# Designing a minibinder for a DUF6705 domain-containing protein

The target is a DUF6705 domain-containing protein from Weeksellaceae.

Target sequence: MKNMLKIIPIFIVTLFMFNCKAQDSIPNPGDNILDNNINKFVGTWYWADNGNSFKIILKKENILFTSANIRADRLIGFHQFIQNNIIIEDATQYSNTNYTDKKSTILGAGVKNEANLISGSIRHLTKNKSVHFEIQYIDPTHIKLTELKNTPGIKVNLPGKPPYDRSISLPQDIILTKQ

Starting minibinder: MDLEELIDEIFNEHGKDVDGLISIVKRLGLSEEEREKIIKLIEKASKNNDPDLFYFIYQILKDLARKQK

Computed backbone of the complex, before any changes:
Amino acid sequence: MKNMLKIIPIFIVTLFMFNCKAQDSIPNPGDNILDNNINKFVGTWYWADNGNSFKIILKKENILFTSANIRADRLIGFHQFIQNNIIIEDATQYSNTNYTDKKSTILGAGVKNEANLISGSIRHLTKNKSVHFEIQYIDPTHIKLTELKNTPGIKVNLPGKPPYDRSISLPQDIILTKQ
Amino acid sequence: MDLEELIDEIFNEHGKDVDGLISIVKRLGLSEEEREKIIKLIEKASKNNDPDLFYFIYQILKDLARKQK
Repeated sequence: MKNMLKIIPIFIVTLFMFNCKAQDSIPNPGDNILDNNINKFVGTWYWADNGNSFKIILKKENILFTSANIRADRLIGFHQFIQNNIIIEDATQYSNTNYTDKKSTILGAGVKNEANLISGSIRHLTKNKSVHFEIQYIDPTHIKLTELKNTPGIKVNLPGKPPYDRSISLPQDIILTKQ
Repeated sequence: MDLEELIDEIFNEHGKDVDGLISIVKRLGLSEEEREKIIKLIEKASKNNDPDLFYFIYQILKDLARKQK
């Protein structure tokens, strides 16, 4: 009886040590990185305020990085921005396309250990640049676009090219409702 | 400049700066196996001029840099 109790703790520690192998977060060729935590972000999300609106259509796709032979779950997306009742940016007409059609304007991924956060890039079509986004999951009918930002660093103005436009006219710090 | 900011600078200015990315990899405190894997990904992205794979590498590097804190 007493010897059985001592054996149990040793066995548990041994199993824990095998399960505590350092996880390699860097994938190998042939790997498929699944992420079910991003499923809840799928849908059409809409915000409006006084003649301005922002719509994002998010779809989950298991995409192939062909040069690395790695598959991963990603969000691809399409946005529409209306300002003063005028369409300023719109890719939502392409929402039925796949990643490889290269029509999406949003590429997002889950954030490790942050089940309620996605981040990625959105194409600022009128500024001809991509900007970083973060979106928080609030509840089944609400998400929050917390920030859009240019990446940090020094932008070099090339001779004969316009200066880098640091402005961002897309809305940020907004709550979008699921349609 | 912390590693996350340096990663952002490299990917925003020069998404194909292999030497800069390898320098970051050396500072991340990785195992030899991990280092070899991420360097191989960087080399594949550069060889194929693959912006989507560079962005995937960017996310891996950001996650690894966050772990160092």

Every structure and every effect on binding described here is a computer prediction, not a measurement.

## Binder helices 3 and 4 and the nearby loops

Trial 1. Is predicted binding worse or better with K44R, D52N and L53R?

Result: Worse, so the starting design remains the running best. In helix 3, Arg44 rests against the target's Ala68 just as lysine does. In helix 4, Asn52 gives up the aspartate's hydrogen bond and packing with target Tyr99. Arg53 trades the leucine's nonpolar contact with target Phe65 and Ala68 for a backbone hydrogen bond with Ser67. The binder shifts, and its Asp50 loses a hydrogen bond to that serine. The helix 4 losses are plausible causes, though neither is isolated.

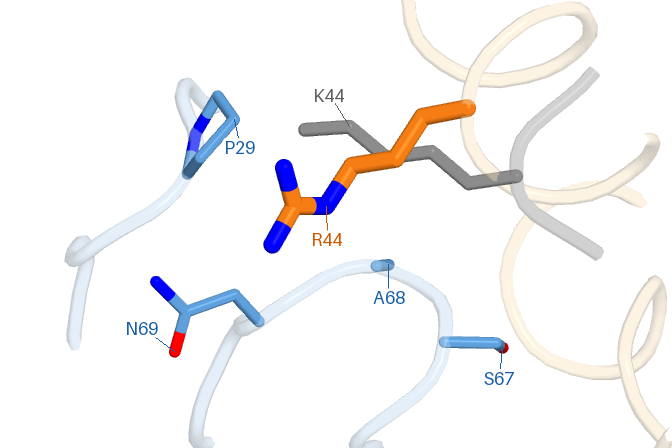
K44R near the target's Pro29, Ser67, Ala68 and Asn69, with the old side chain gray, the new one orange and target residues blue. The close-ups each come from a single predicted structure, whose polar contacts are dashed; the description keeps to bonds found in a majority of the models.

Trial 2. With G15E, is the binder predicted to become less sticky toward the target?

Result: No, about equally sticky, and the mutation is not kept. The binder's Gly15, in the loop after helix 1, has no lasting contact. Glutamate only grazes target Gly153, and although the binder moves, the longer side chain appears to find no useful partner.

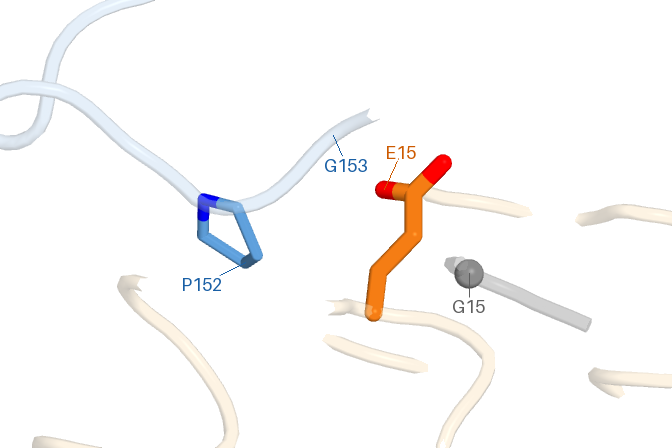
G15E beside the target's Pro152 and Gly153.

Trial 3. How would L41Y, F56D and Y58T change the predicted interaction?

Result: They would weaken it greatly, and no reliable bound arrangement emerges. In the running best, Phe56 of helix 4 lies against the target's Pro27, Ile33, Phe65, Ile70 and Arg74. Burying a charged aspartate in this mostly nonpolar patch is probably costly. Tyrosine also adds bulk where the binder's Leu41 skims the target, so the blame may be shared. Binder Tyr58 has no stable contact to lose.

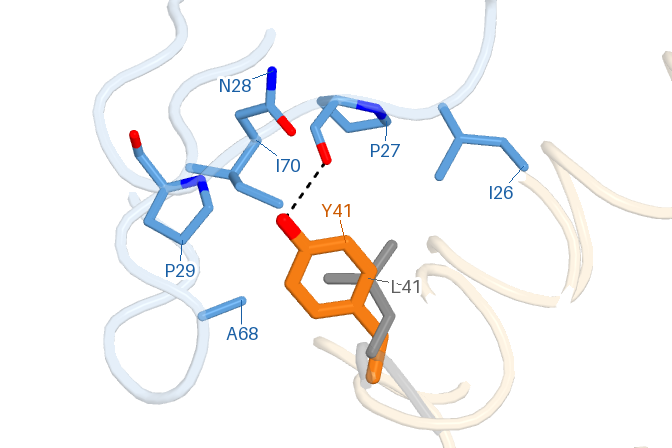
L41Y among the target's Ile26, Pro27, Pro29, Ala68 and Ile70.

Trial 4. Is binding expected to be worse or better with L53N?

Result: Much worse. The binder's Leu53 covers target Phe65 and Ala68, whereas the polar asparagine lies against Ser67 instead. The binder repositions, and its Lys44 leaves Ala68. A new hydrogen bond from binder Asn48 to Ser67 does not compensate. Since this mutation stands alone, it is good evidence that leucine matters here, probably by shielding a nonpolar surface from water.

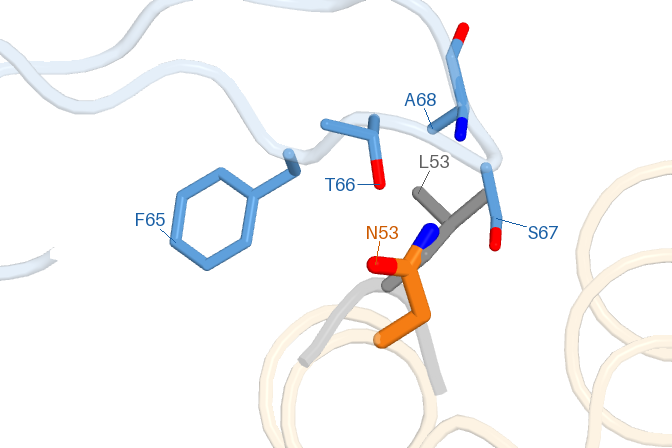
L53N beside the target's Phe65, Thr66, Ser67 and Ala68.

Trial 5. Do K37Q, D50Q, F56W and L64M make the binder less sticky in the prediction?

Result: Yes, far less sticky, with no dependable placement on the target. Every replaced residue has a role in the running best. Lys37 hydrogen-bonds to target Asn28, Asp50 hydrogen-bonds to target Ser67, and Lys37 and Leu64 both lean on target Ile26. Tryptophan may also be too large for the space Phe56 fills, but the effects cannot be separated.

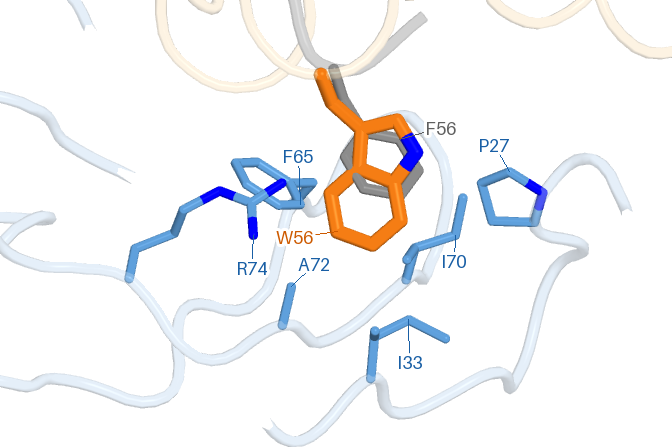
F56W among the target's Pro27, Ile33, Phe65, Ile70 and Arg74.

## Around the target's Ile26 and Ala68

Trial 6. How would E9I, E13W, E34L and Y58N alter modelled binding?

Result: They would weaken it sharply, leaving the bound position uncertain. Of the original residues, only Glu34 in helix 3 makes a firm contact, with target Ile26. Glu9 and Glu13 in helix 1 merely brush the target's loop from Gly153 to Lys155. Replacing charged surface residues with greasy ones could disturb the binder itself, but the contacts do not explain so large a drop.

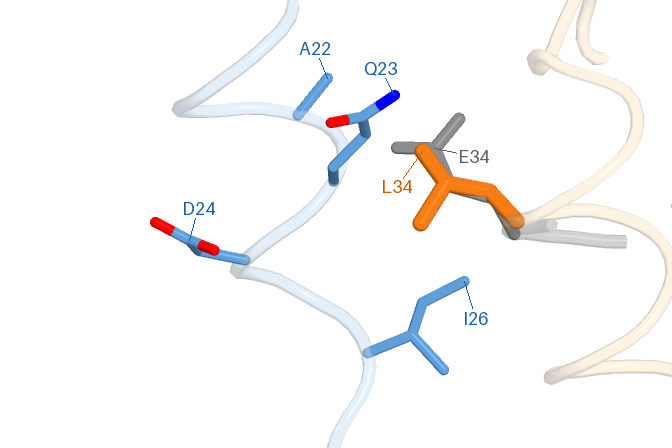
E34L near the target's Ala22, Gln23, Asp24 and Ile26.

Trial 7. Is computed binding worse or better with N12Q, I38H, L53A and F56I?

Result: Far worse, and no trustworthy complex forms. The binder's Asn12 only skims target Thr151, but the other mutations alter nonpolar contacts. Histidine brings polarity to where Ile38 meets target Ile26. Alanine shortens the side chain covering target Phe65 and Ala68, and isoleucine replaces the ring of Phe56 with a smaller, branched shape. Poorer packing is a reasonable inference.

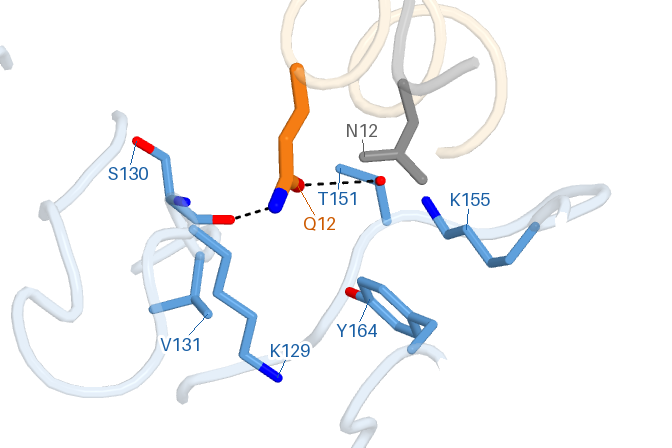
N12Q near the target's Lys129, Ser130, Thr151, Lys155 and Tyr164.

Trial 8. With L41F, K44Y, Y58A and Q59E, is the binder expected to become less sticky?

Result: Yes, less sticky, so the starting design is still the running best. Phe41 settles onto target Pro27, Ala68 and Ile70, which leucine only grazes. Tyr44 meets target Ser67 instead of Ala68, Ala58 stays out of contact, and Glu59 loses the glutamine's faint touch on target Arg74, Ala109 and Ser119. As the binder shifts, its Asp63 gains a salt bridge to target Lys112. These contacts do not readily explain the decline, and they show that added packing need not improve a design.

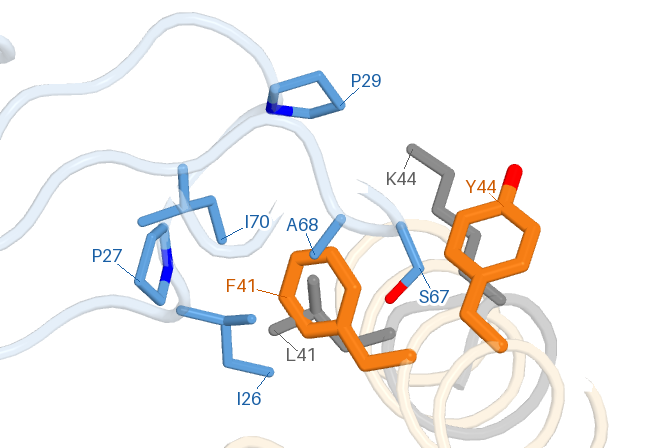
L41F and K44Y near the target's Pro27, Pro29, Ser67, Ala68 and Ile70.

## Helix 4 and the target's strands

Trial 9. How would N12E, Y55Q, F56M and Y58F change the predicted interaction?

Result: They would strengthen it greatly, and all four carry forward in the new running best. The binder's Tyr55 simply rests on target Gly120. Gln55 keeps that contact, packs on Leu107, and hydrogen-bonds to the backbone of Leu107 and to the backbone and side chain of Ser121. An amide can both donate and accept hydrogen bonds, which suits exposed strand backbone.

Flexible, nonpolar Met56 keeps target Phe65 and Ile70 covered while releasing the phenylalanine's other partners. Glu12 only grazes target Arg166, and Phe58 makes no lasting contact. The binder also shifts, bringing its Phe11 onto target Thr151. Gln55 is the most appealing explanation, but no mutation here is tested alone.

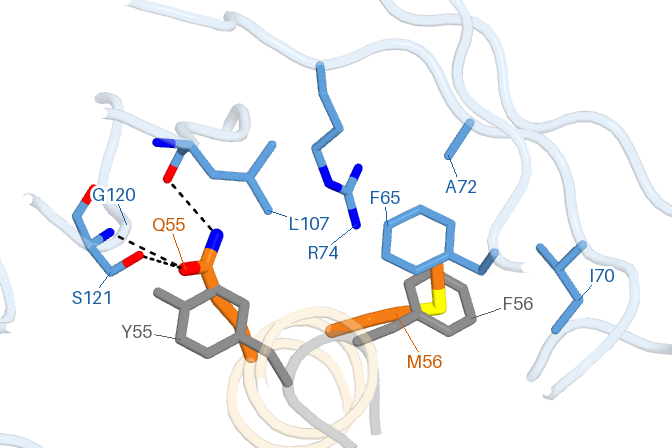
F56M and Y55Q with the target's Phe65, Ile70, Leu107, Gly120 and Ser121.

Trial 10. Is predicted binding worse or better with G15L, K37W and Q55S?

Result: Much worse than the running best, with no convincing bound structure. Serine is probably too short to reproduce the bonds from Gln55 to target Leu107 and Ser121. Tryptophan removes the amine with which Lys37 bonds to target Asn28 and the Ile26 backbone. Leucine at position 15 may also stiffen the binder's loop. Any of these could contribute.

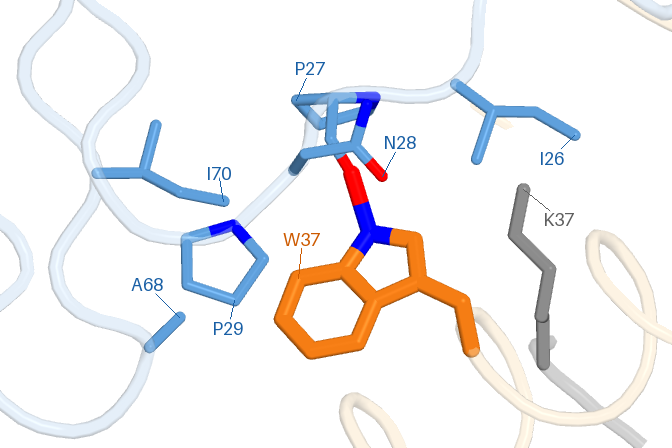
K37W near the target's Ile26, Pro27, Asn28 and Pro29.

Trial 11. Do H14F, L41I and Q55K leave the modelled binder less sticky?

Result: Yes, far less sticky. Binder position 14 stays clear of the target, and Ile41 makes the same glancing contacts as leucine, though Lys44 loses target Ala68. The clearest difference is at Lys55, which scarcely reaches target Leu107 and Ser121 and makes none of the glutamine's hydrogen bonds. Lysine is long and polar, but its amine can only donate. Taken with the tyrosine and serine variants, this suggests that the site prefers glutamine's combination of reach and amide chemistry.

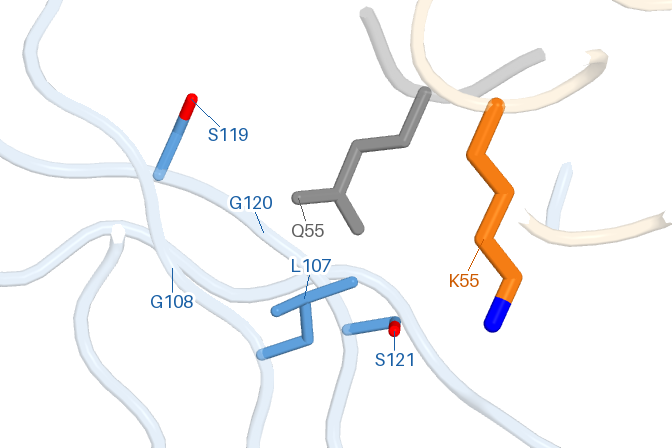
Q55K beside the target's Leu107, Gly108, Ser119, Gly120 and Ser121.

## The rim of the interface

Trial 12. How would F11R affect the computed interaction?

Result: It would strengthen it, and Arg11 joins the running best. In helix 1, Phe11 touches only target Thr151. Arginine preserves that contact while also packing against and hydrogen-bonding to target His132. The gain belongs to this one mutation, probably because a long side chain with a polar tip suits these polar neighbours.

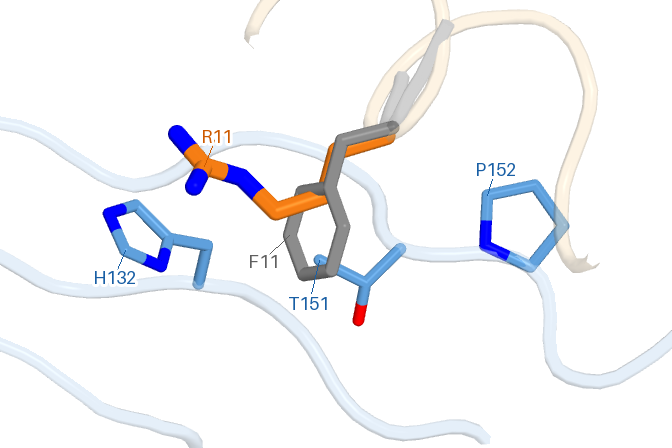
F11R beside the target's His132, Thr151 and Pro152.

Trial 13. Is binding predicted to be worse or better with K40F, N49K and D63Y?

Result: Better, and all three enter the running best. The binder's Lys40 and Asn49 have no steady partners. Now Phe40 in helix 3 lies on target Pro29, and Lys49, in the following loop, reaches target Ile154. Tyr63 in helix 4 packs on target Lys112, as aspartate does, but offers a broader face to the lysine's carbon chain. The added nonpolar contact may outweigh the loss of binder Lys37's bond to target Asn28 and Lys44's contact with Ala68, though the credit cannot be divided.

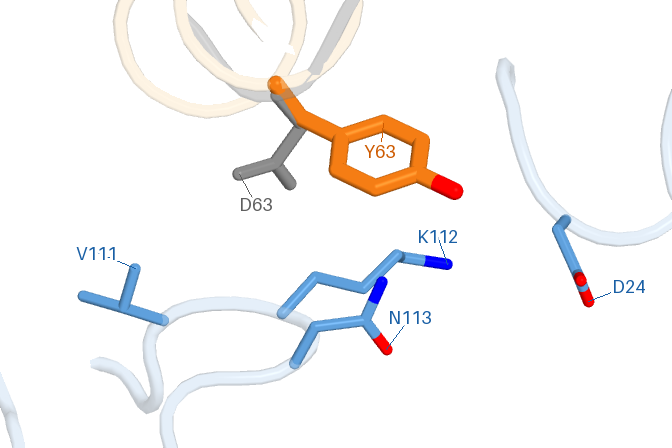
D63Y near the target's Asp24, Val111, Lys112 and Asn113.

Trial 14. With F40Y, K49Y, L53F and I60M, is the binder predicted to become less sticky?

Result: Yes, much less sticky. Tyr40 barely reaches target Pro29, and Tyr49 lets go of target Ile154. Phe53 keeps the leucine's partners and adds target Ile70, while Met60 moves from target Pro27 to Ile26. Some hydrogen bonds return, but binder Asp52 comes off target Phe65 and Leu64 comes off Ile26. The larger ring at position 53 may displace its neighbours, although the losses at positions 40 and 49 could matter as much.

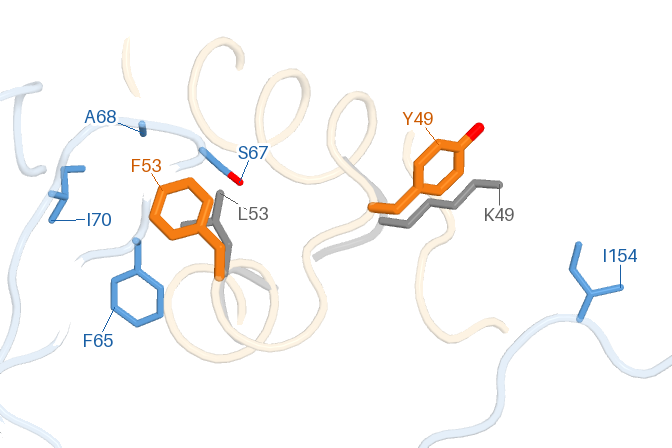
L53F and K49Y with the target's Phe65, Ser67, Ala68, Ile70 and Ile154.

Trial 15. How would H14N, S23G, K47E and Y63D change modelled binding?

Result: They would weaken it, so none is kept. Asn14 just brushes target Lys155, and binder positions 23 and 47 remain out of contact. Asp63 still touches target Lys112 but lacks the tyrosine's ring, and glycine may destabilize helix 2. New backbone hydrogen bonds linking binder Glu12 and Glu13 with target Lys155 do not make up the difference. The outcome fits a preference for Tyr63 without proving it.

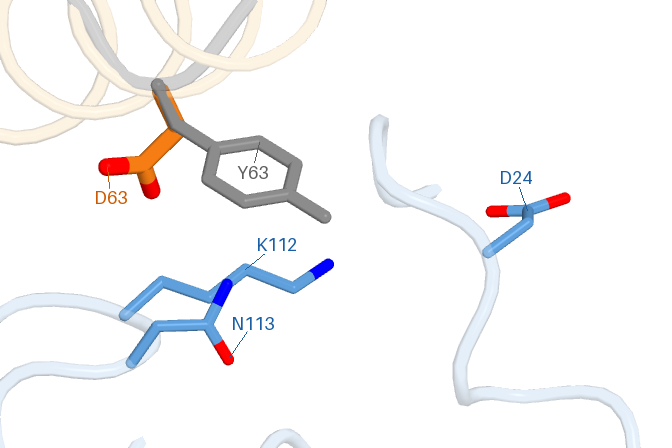
Y63D near the target's Asp24, Lys112 and Asn113.

## What this target asks of a binder

The best design overall comes from trial 13 and carries F11R, N12E, K40F, N49K, Y55Q, F56M, Y58F and D63Y. It is predicted to bind far better than the starting design, with a confidently modelled interface.

Final sequence: MDLEELIDEIREEHGKDVDGLISIVKRLGLSEEEREKIIFLIEKASKNKDPDLFQMIFQILKYLARKQK

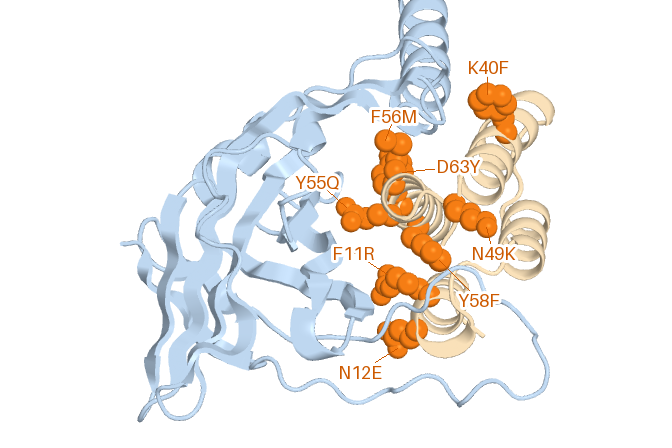
The final complex, with the target pale blue, the binder pale orange and side chains that differ from the start as orange spheres.

The predictions favor a helix 4 that combines fitted nonpolar side chains with well-placed polar ones. The binder's Leu53 and Met56 cover target Phe65, Gln55 bonds to target Leu107 and Ser121, and Asp50 and Asp52 bond to target Ser67 and Tyr99, respectively. Binder Lys37, Ile38, Phe40, Leu41, Ile60 and Leu64 supply packing along the target's loop from Ile26 to Pro29.

At the rim, the predictions favor long side chains or broad rings: Arg11 at target His132, Lys49 at Ile154 and Tyr63 at Lys112. In the final model, binder Glu12, Glu13 and Arg66 also form salt bridges with target Lys149, Arg166 and Glu114, respectively, while binder Lys16 hydrogen-bonds along the loop from Thr151 to Gly153.

Single mutations most directly support choosing Arg11 and avoiding asparagine in place of Leu53. Evidence from combined mutations also argues against arginine, alanine or phenylalanine at position 53, serine or lysine at 55, and aspartate, tryptophan or isoleucine at 56.